# Nanobody replacements against a DUF306 domain-containing protein

The target is a DUF306 domain-containing protein from Sphingomonas pseudosanguinis.

Target sequence: MKCKLLLLCLLASCGSQEREVWTSVAMDGRRRSGFEIVTQDGQIVAGFDGCNRWAVSAQKDMINTELEECASDPLRAAYWALVRDGGAKPVRQERQLLLRRSGHQGIFIPKQ

Starting nanobody: QVQLVESGGGLVQAGGSLRLSCTASGYTSRIAVMAWYRQAPGKERELVAAITRAGITNYADSVKGRFTISRDNTKNTVSLQMDSLKPEDTAVYYCNAAEFPRRSYEFIEFWGQGTQVTVSS

Backbone model:
Amino acid sequence: MKCKLLLLCLLASCGSQEREVWTSVAMDGRRRSGFEIVTQDGQIVAGFDGCNRWAVSAQKDMINTELEECASDPLRAAYWALVRDGGAKPVRQERQLLLRRSGHQGIFIPKQ
Amino acid sequence: QVQLVESGGGLVQAGGSLRLSCTASGYTSRIAVMAWYRQAPGKERELVAAITRAGITNYADSVKGRFTISRDNTKNTVSLQMDSLKPEDTAVYYCNAAEFPRRSYEFIEFWGQGTQVTVSS
Repeated sequence: MKCKLLLLCLLASCGSQEREVWTSVAMDGRRRSGFEIVTQDGQIVAGFDGCNRWAVSAQKDMINTELEECASDPLRAAYWALVRDGGAKPVRQERQLLLRRSGHQGIFIPKQ
Repeated sequence: QVQLVESGGGLVQAGGSLRLSCTASGYTSRIAVMAWYRQAPGKERELVAAITRAGITNYADSVKGRFTISRDNTKNTVSLQMDSLKPEDTAVYYCNAAEFPRRSYEFIEFWGQGTQVTVSS
């Protein structure tokens, strides 16, 4: 009984991974701060597009987004190309998180 | 901690109008976005319209120009005026409120129980 519970916990990943918040240092080869992503269990679950916060809803395929008016930002489209629809698979290298998808790329560092 | 109470659903002929209303009660000070979603039989739930505390709106393409969302922040009430209704607007309509705490990525959502809208041809 205890062995089955331990095996189930190991196989089922009983604890959720700590959420980590990352902030951009580069987008599409340009230095750019102020974009954010949040990762949990190796997946992008929330972020900030320089204007509006967003998060994956507890319900499938829904994203709750703040709907404030946004100043023009030429890299916001690149940000969304990296994070929408489940997002690019994050690649962790030392203290950086790298995203690459659809001809776009982003480099992020821990926000704290 | 937030309860949503919906009203205004019903049966209406195509081309007609309905007005849905939803009032939030409880600890409402942190509600940033209120919205209407709908779900037709056999389909996934979809956003219909959303409105921020500041009054900024967003609409699904299928309802633009026909539906109007409005919000009374004093009463924490959101309304959906639905004009020029079509049979494809038939669905259960759900009120939604999302809490956007300061500097947090934990969006907390609240849902009403839904109100049926049926548009006959």

All structures and changes in binding described here are computed, not measured.

## Candidate 1: Ser33, Ile52, Arg99

With serine in place of the binder's Val33, isoleucine in place of Thr52 and arginine in place of Glu99, computed binding goes up sharply. The pose shifts. In CDR1, where valine only grazes target Thr65, serine hydrogen-bonds to the target backbone at Ile63 and Thr65. Position 52 in CDR2 trades packing against target Leu67 for a backbone bond to Thr65, while position 99 has no steady contact. The new bonds plausibly help, though no replacement is isolated. All three are carried forward.

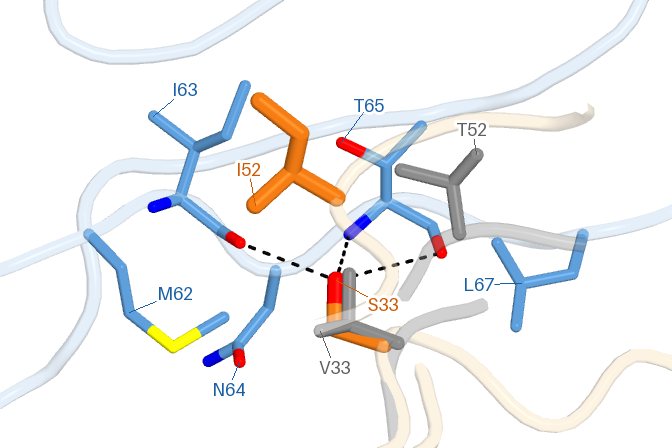
Replacements at binder positions 33 and 52 beside target Ile63, Thr65 and Leu67, with old side chains gray, new ones orange and target residues blue. Dashes in these pictures mark polar contacts in a single prediction; only those that persist from model to model count as bonds in the text.

## Candidate 2: Val53, Val100, Glu102

Valine in place of both binder Arg53 and Phe100, with glutamate in place of Arg102, is strongly disfavored by the calculation. No reliable pose emerges. In the incumbent, binder Arg53 lies against target Thr65 and Trp80, and Phe100 in CDR3 covers target Arg53, Trp54 and Ala55. Valine may be too short for either role.

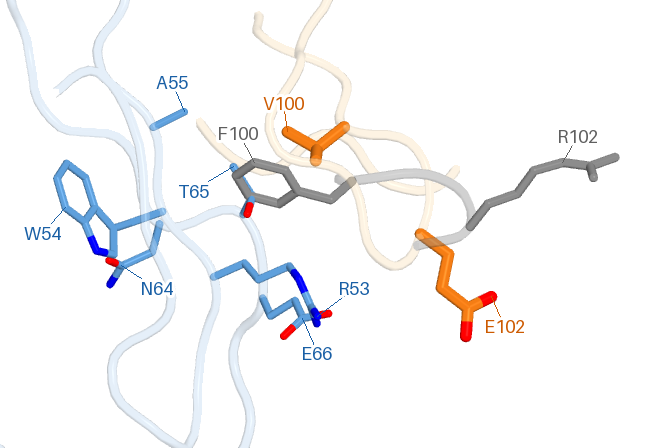
Valine at binder position 100 and glutamate at 102, near target Arg53 and Trp54.

## Candidate 3: Leu107

With leucine in place of Phe107, the binder is predicted to bind more tightly. The CDR3 phenylalanine lies along target Ala55 through Ala58, whereas leucine touches Ala55 and Asn64. Binder Ala32 also reaches target Asn64, and binder Glu109 moves its hydrogen bond from that residue to the target backbone at Ala58. The smaller side chain may let its neighbors settle. Leucine is kept.

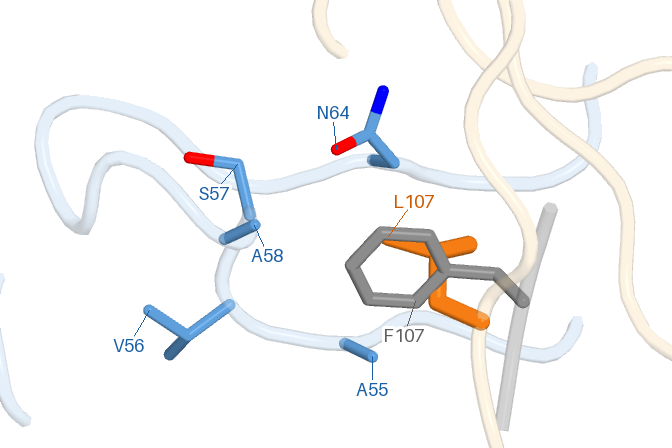
Leucine in place of binder Phe107, near target Ala55 and Asn64.

## Candidate 4: Ser31, Leu100, Tyr107

Serine in place of Ile31, leucine in place of Phe100 and tyrosine in place of Leu107 send computed binding far down. Position 31 stays peripheral. Leu100 keeps most of the ring's partners but loses target Glu66, and Tyr107 leaves target Ala55 and Asn64 for Ser57 and Ala58. Binder Arg30 also loses hydrogen bonds and a salt bridge, so the cost may be shared.

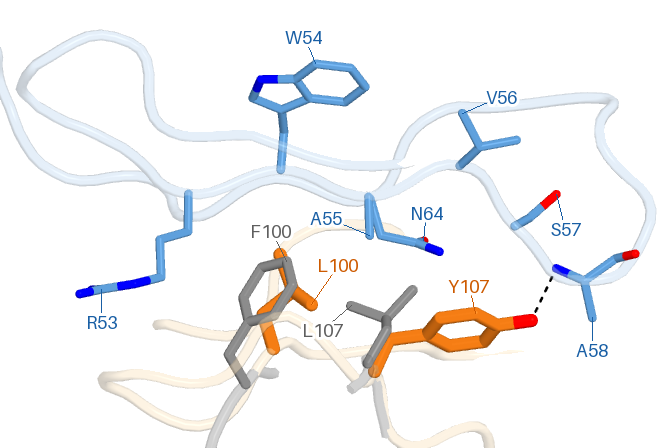
Leucine at binder position 100 and tyrosine at 107, along target Arg53 through Ala58.

## Candidate 5: Asp103

Aspartate in place of Arg103 leaves computed binding essentially unchanged. Either CDR3 residue only brushes target Arg53, which probably explains why reversing the charge matters so little. The incumbent keeps arginine.

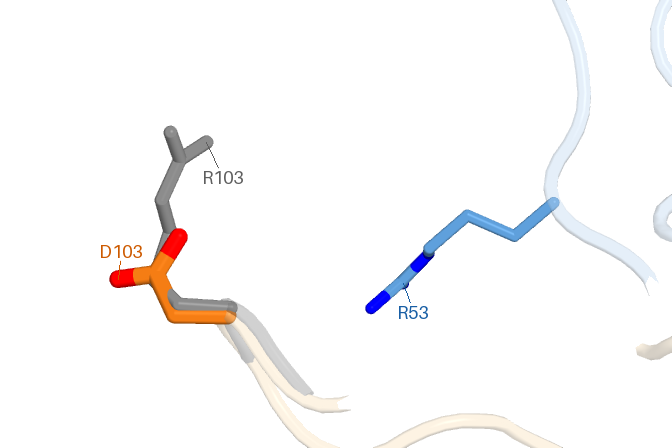
Aspartate in place of binder Arg103, near target Arg53.

## Candidate 6: Asn33, Pro52, Lys105

Given asparagine in place of Ser33, proline in place of Ile52 and lysine in place of Tyr105, the binder is predicted to bind far more weakly. Its placement is uncertain. The incumbent's Ser33 and Ile52 both bond to target Thr65, an arrangement that a larger side chain or a rigid proline could disturb. Lysine also lacks the flat ring that Tyr105 lays over target Val38, Ala46, Gly47 and Phe48.

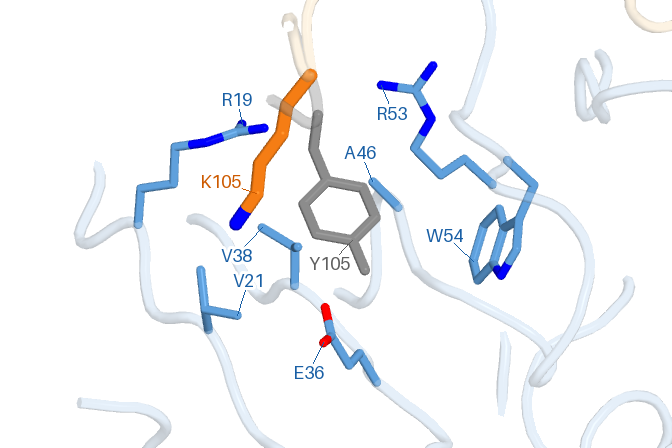
Lysine in place of binder Tyr105, near target Glu36, Val38 and Arg53.

## Candidate 7: Gly32, Ser52, Asn101

Glycine in place of Ala32, serine in place of Ile52 and asparagine in place of Pro101 lower computed binding greatly. In a shifted pose, Gly32 loses packing against target Asn64, Ser52 leaves target Met62, Ile63 and Thr65 for Leu67, and Asn101 lacks proline's backbone bond to target Arg53. Less nonpolar surface and looser loops may both contribute.

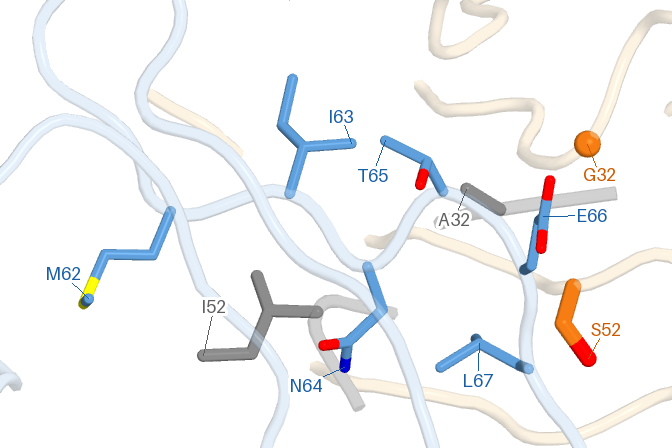
Glycine at binder position 32 and serine at 52, along target Met62 through Leu67.

## Candidate 8: Pro50, Leu105, Val107

With proline in place of Ala50, leucine in place of Tyr105 and valine in place of Leu107, computed binding goes down. Pro50 still meets target Met62, but nearby binder Ile52 loses its backbone bond. Leu105 covers less of the tyrosine's patch and cannot hydrogen-bond to target Glu36, while Val107 falls short of target Asn64. New contacts elsewhere apparently do not compensate.

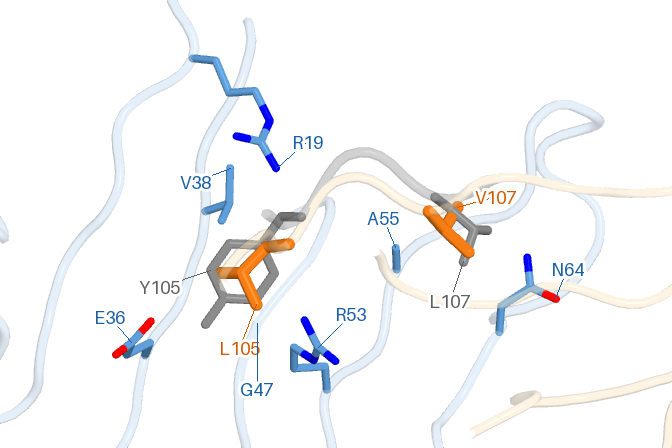
Leucine at binder position 105 and valine at 107, near target Val38 and Ala55.

## Candidate 9: His30, Val54, Trp105

Histidine in place of Arg30, valine in place of Ala54 and tryptophan in place of Tyr105 are together disfavored by the calculation. His30 forfeits hydrogen bonds to target Cys51 and Asn52 and a salt bridge to Glu66. Trp105 retains much of the packing but no longer bonds to target Glu36 or Arg19. These polar losses seem to outweigh Val54's closer contact with target Leu67.

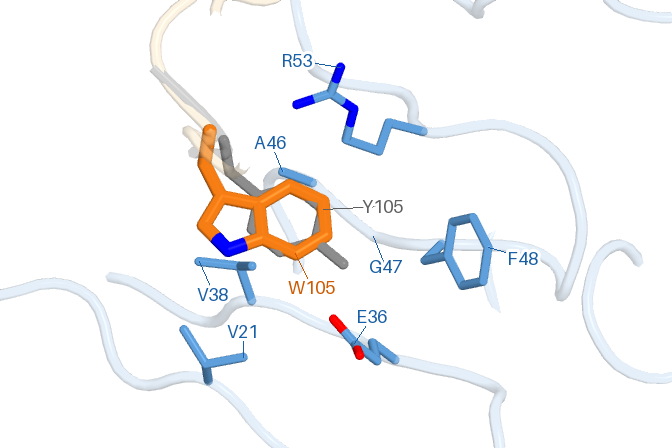
Tryptophan in place of binder Tyr105, near target Glu36, Val38 and Phe48.

## Candidate 10: His33, Phe105, Tyr107

Histidine in place of Ser33, phenylalanine in place of Tyr105 and tyrosine in place of Leu107 bring a large drop in computed binding. His33 loses serine's bonds to target Thr65, perhaps because its bulk holds the backbones apart. Phe105 preserves the ring packing but has no hydroxyl for target Glu36. Tyr107 gains a hydrogen bond to target Asn64, evidently too little to offset the losses.

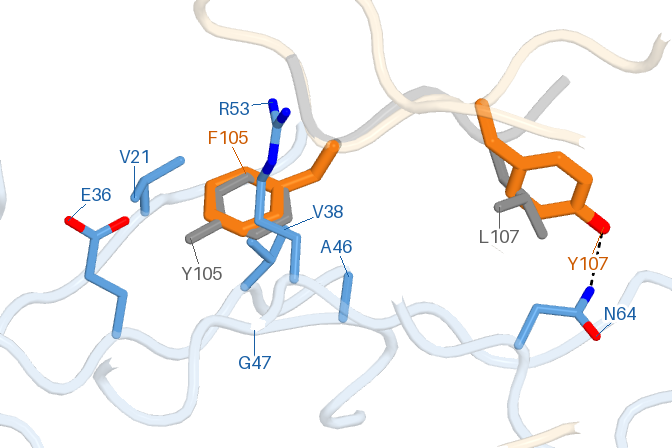
Phenylalanine at binder position 105 and tyrosine at 107, near target Glu36 and Asn64.

## Candidate 11: Asp106

With aspartate in place of Glu106, predicted binding holds about level. Both CDR3 acids form a salt bridge with target Arg19, suggesting that either length serves. The incumbent stands.

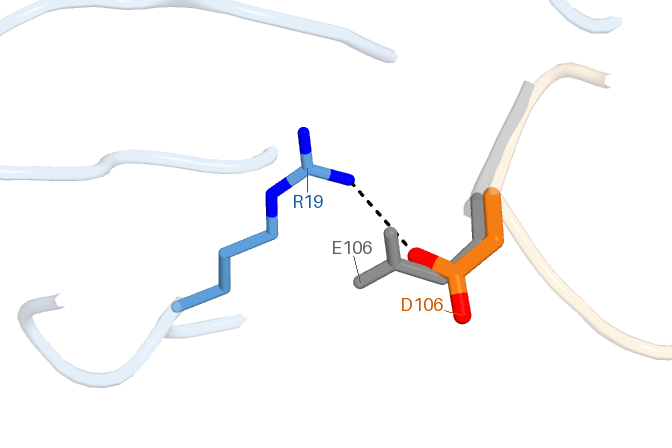
Aspartate in place of binder Glu106, beside target Arg19.

## Candidate 12: Gly104, Asp106, Ala107

Glycine in place of Ser104, aspartate in place of Glu106 and alanine in place of Leu107 are favored by the calculation. Gly104 keeps the backbone bond to target Arg53, and Asp106 the bridge to target Arg19. Ala107 has no steady contact, but binder Phe100 and Glu109 both regain target Asn64, possibly because they have more room. Aspartate alone is neutral, so the gain probably involves position 104, 107 or both. All three join the incumbent.

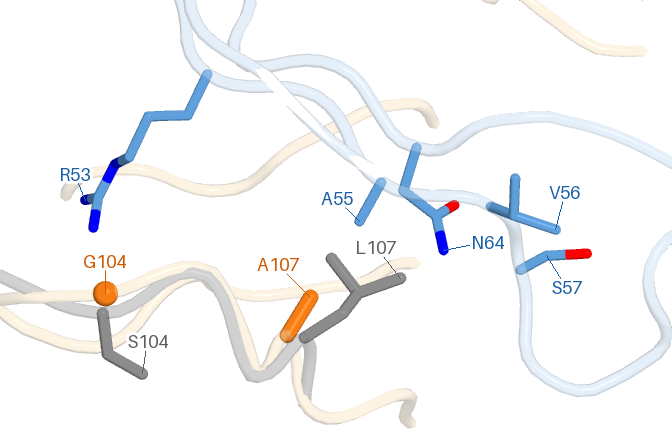
Glycine at binder position 104 and alanine at 107, near target Arg53, Ala55 and Asn64.

## Candidate 13: Ile53, Pro104, Pro109

With isoleucine in place of binder Arg53 and proline in place of both Gly104 and Glu109, computed binding falls steeply. No dependable pose results. Proline restricts the backbone and lacks an amide hydrogen, which could break position 104's bond to target Arg53. It also removes the Glu109 side chain, which sits by target Ser57, Ala58 and Asn64, while isoleucine may not reach target Trp80.

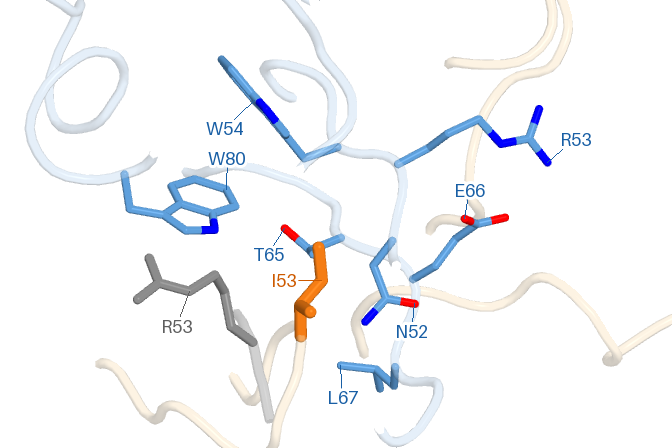
Isoleucine in place of binder Arg53, overlaid on the incumbent's pose near target Thr65 and Trp80.

## Candidate 14: Phe50, Trp100, Leu104

A binder with phenylalanine in place of Ala50, tryptophan in place of Phe100 and leucine in place of Gly104 is predicted to bind much more weakly. Each adds bulk where the incumbent already touches the target, at Met62 or around Arg53. Crowding is plausible, but there is no trustworthy pose to confirm it.

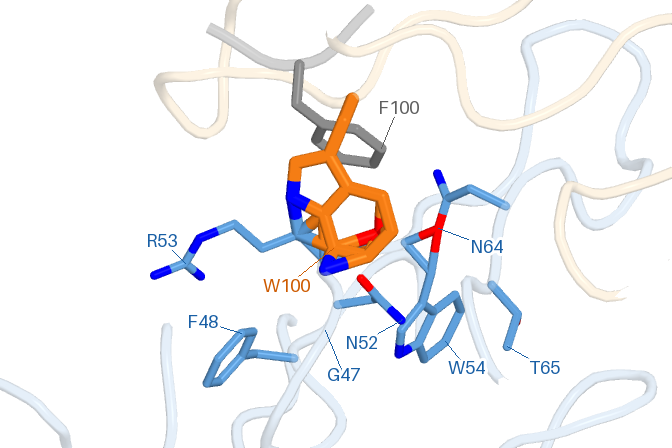
Tryptophan in place of binder Phe100, near target Arg53, Trp54 and Asn64.

## Candidate 15: Asp32, Ile100, Ile109

Aspartate in place of Ala32, with isoleucine in place of both Phe100 and Glu109, is heavily disfavored by the calculation. The complex cannot be modelled with confidence. All three original residues contact target Asn64, so adding a charge while removing a ring and a hydrogen-bonding group may disrupt that cluster.

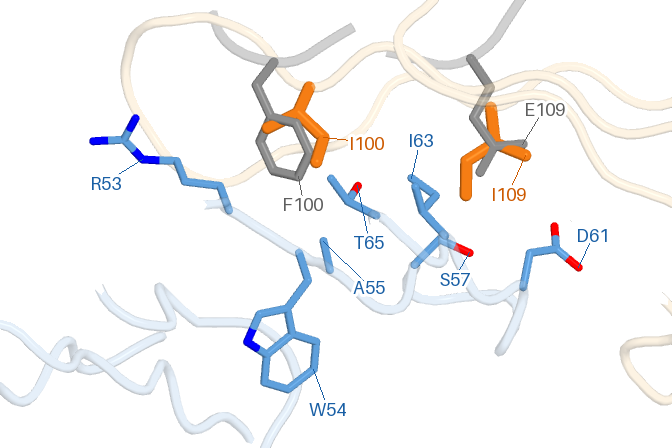
Isoleucine at binder positions 100 and 109, near target Trp54, Ala55 and Ser57.

## Candidate 16: His30, Glu104, Leu105

With histidine in place of Arg30, glutamate in place of Gly104 and leucine in place of Tyr105, computed binding drops sharply. No convincing pose is found. Arg30 only skims target Glu66 in this incumbent, so the likelier causes lie in CDR3, where glutamate may disturb the backbone bond to target Arg53 and leucine removes tyrosine's ring and hydroxyl.

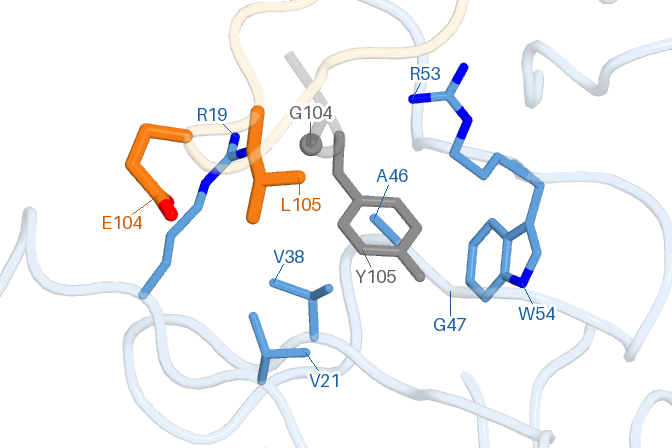
Glutamate at binder position 104 and leucine at 105, overlaid on the incumbent's pose near target Val38 and Arg53.

## Candidate 17: Pro33, Thr54, Phe105

Proline in place of Ser33, threonine in place of Ala54 and phenylalanine in place of Tyr105 greatly weaken predicted binding. Pro33 rests against target Met62 and Asn64 without bonding to Thr65, and Thr54 stays marginal. Phe105 again keeps the packing but loses the bond to target Glu36, suggesting that packing alone is insufficient.

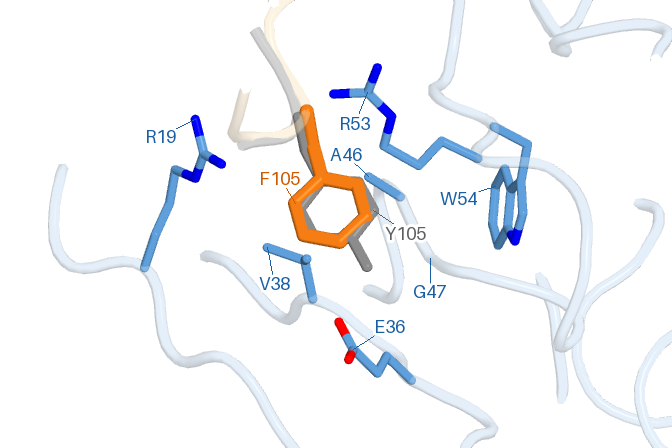
Phenylalanine in place of binder Tyr105, near target Glu36 and Val38.

## What the predictions favor

Candidate 12 is the best design overall and is predicted to bind far more tightly than the starting nanobody. It carries Ser33, Ile52, Arg99, Gly104, Asp106 and Ala107.

Final sequence: QVQLVESGGGLVQAGGSLRLSCTASGYTSRIASMAWYRQAPGKERELVAAIIRAGITNYADSVKGRFTISRDNTKNTVSLQMDSLKPEDTAVYYCNAARFPRRGYDAIEFWGQGTQVTVSS

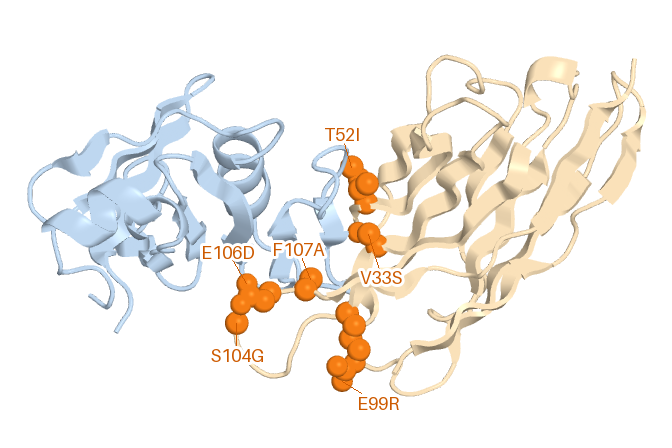
The final complex, with the target pale blue, the binder pale orange and side chains that differ from the start as orange spheres.

Along target Met62 through Thr65, the predictions favor a close backbone approach. The binder supplies small residues at 32 and 50, a hydrogen-bonding serine at 33 and a nonpolar isoleucine at 52. In CDR3, they favor Phe100 against target Arg53 through Ala55, and Tyr105 with its ring over target Val38 and Gly47 and its hydroxyl toward Glu36. An acid of either length at binder position 106 pairs with target Arg19, binder Glu109 bonds to target Ala58 and Asn64, and small residues suit binder positions 104 and 107.

The calculation disfavors every candidate that replaces the binder's Ser33, Phe100 or Tyr105, even conservatively, or puts bulk or proline at 104. These replacements always come with others, so their individual costs remain inferences.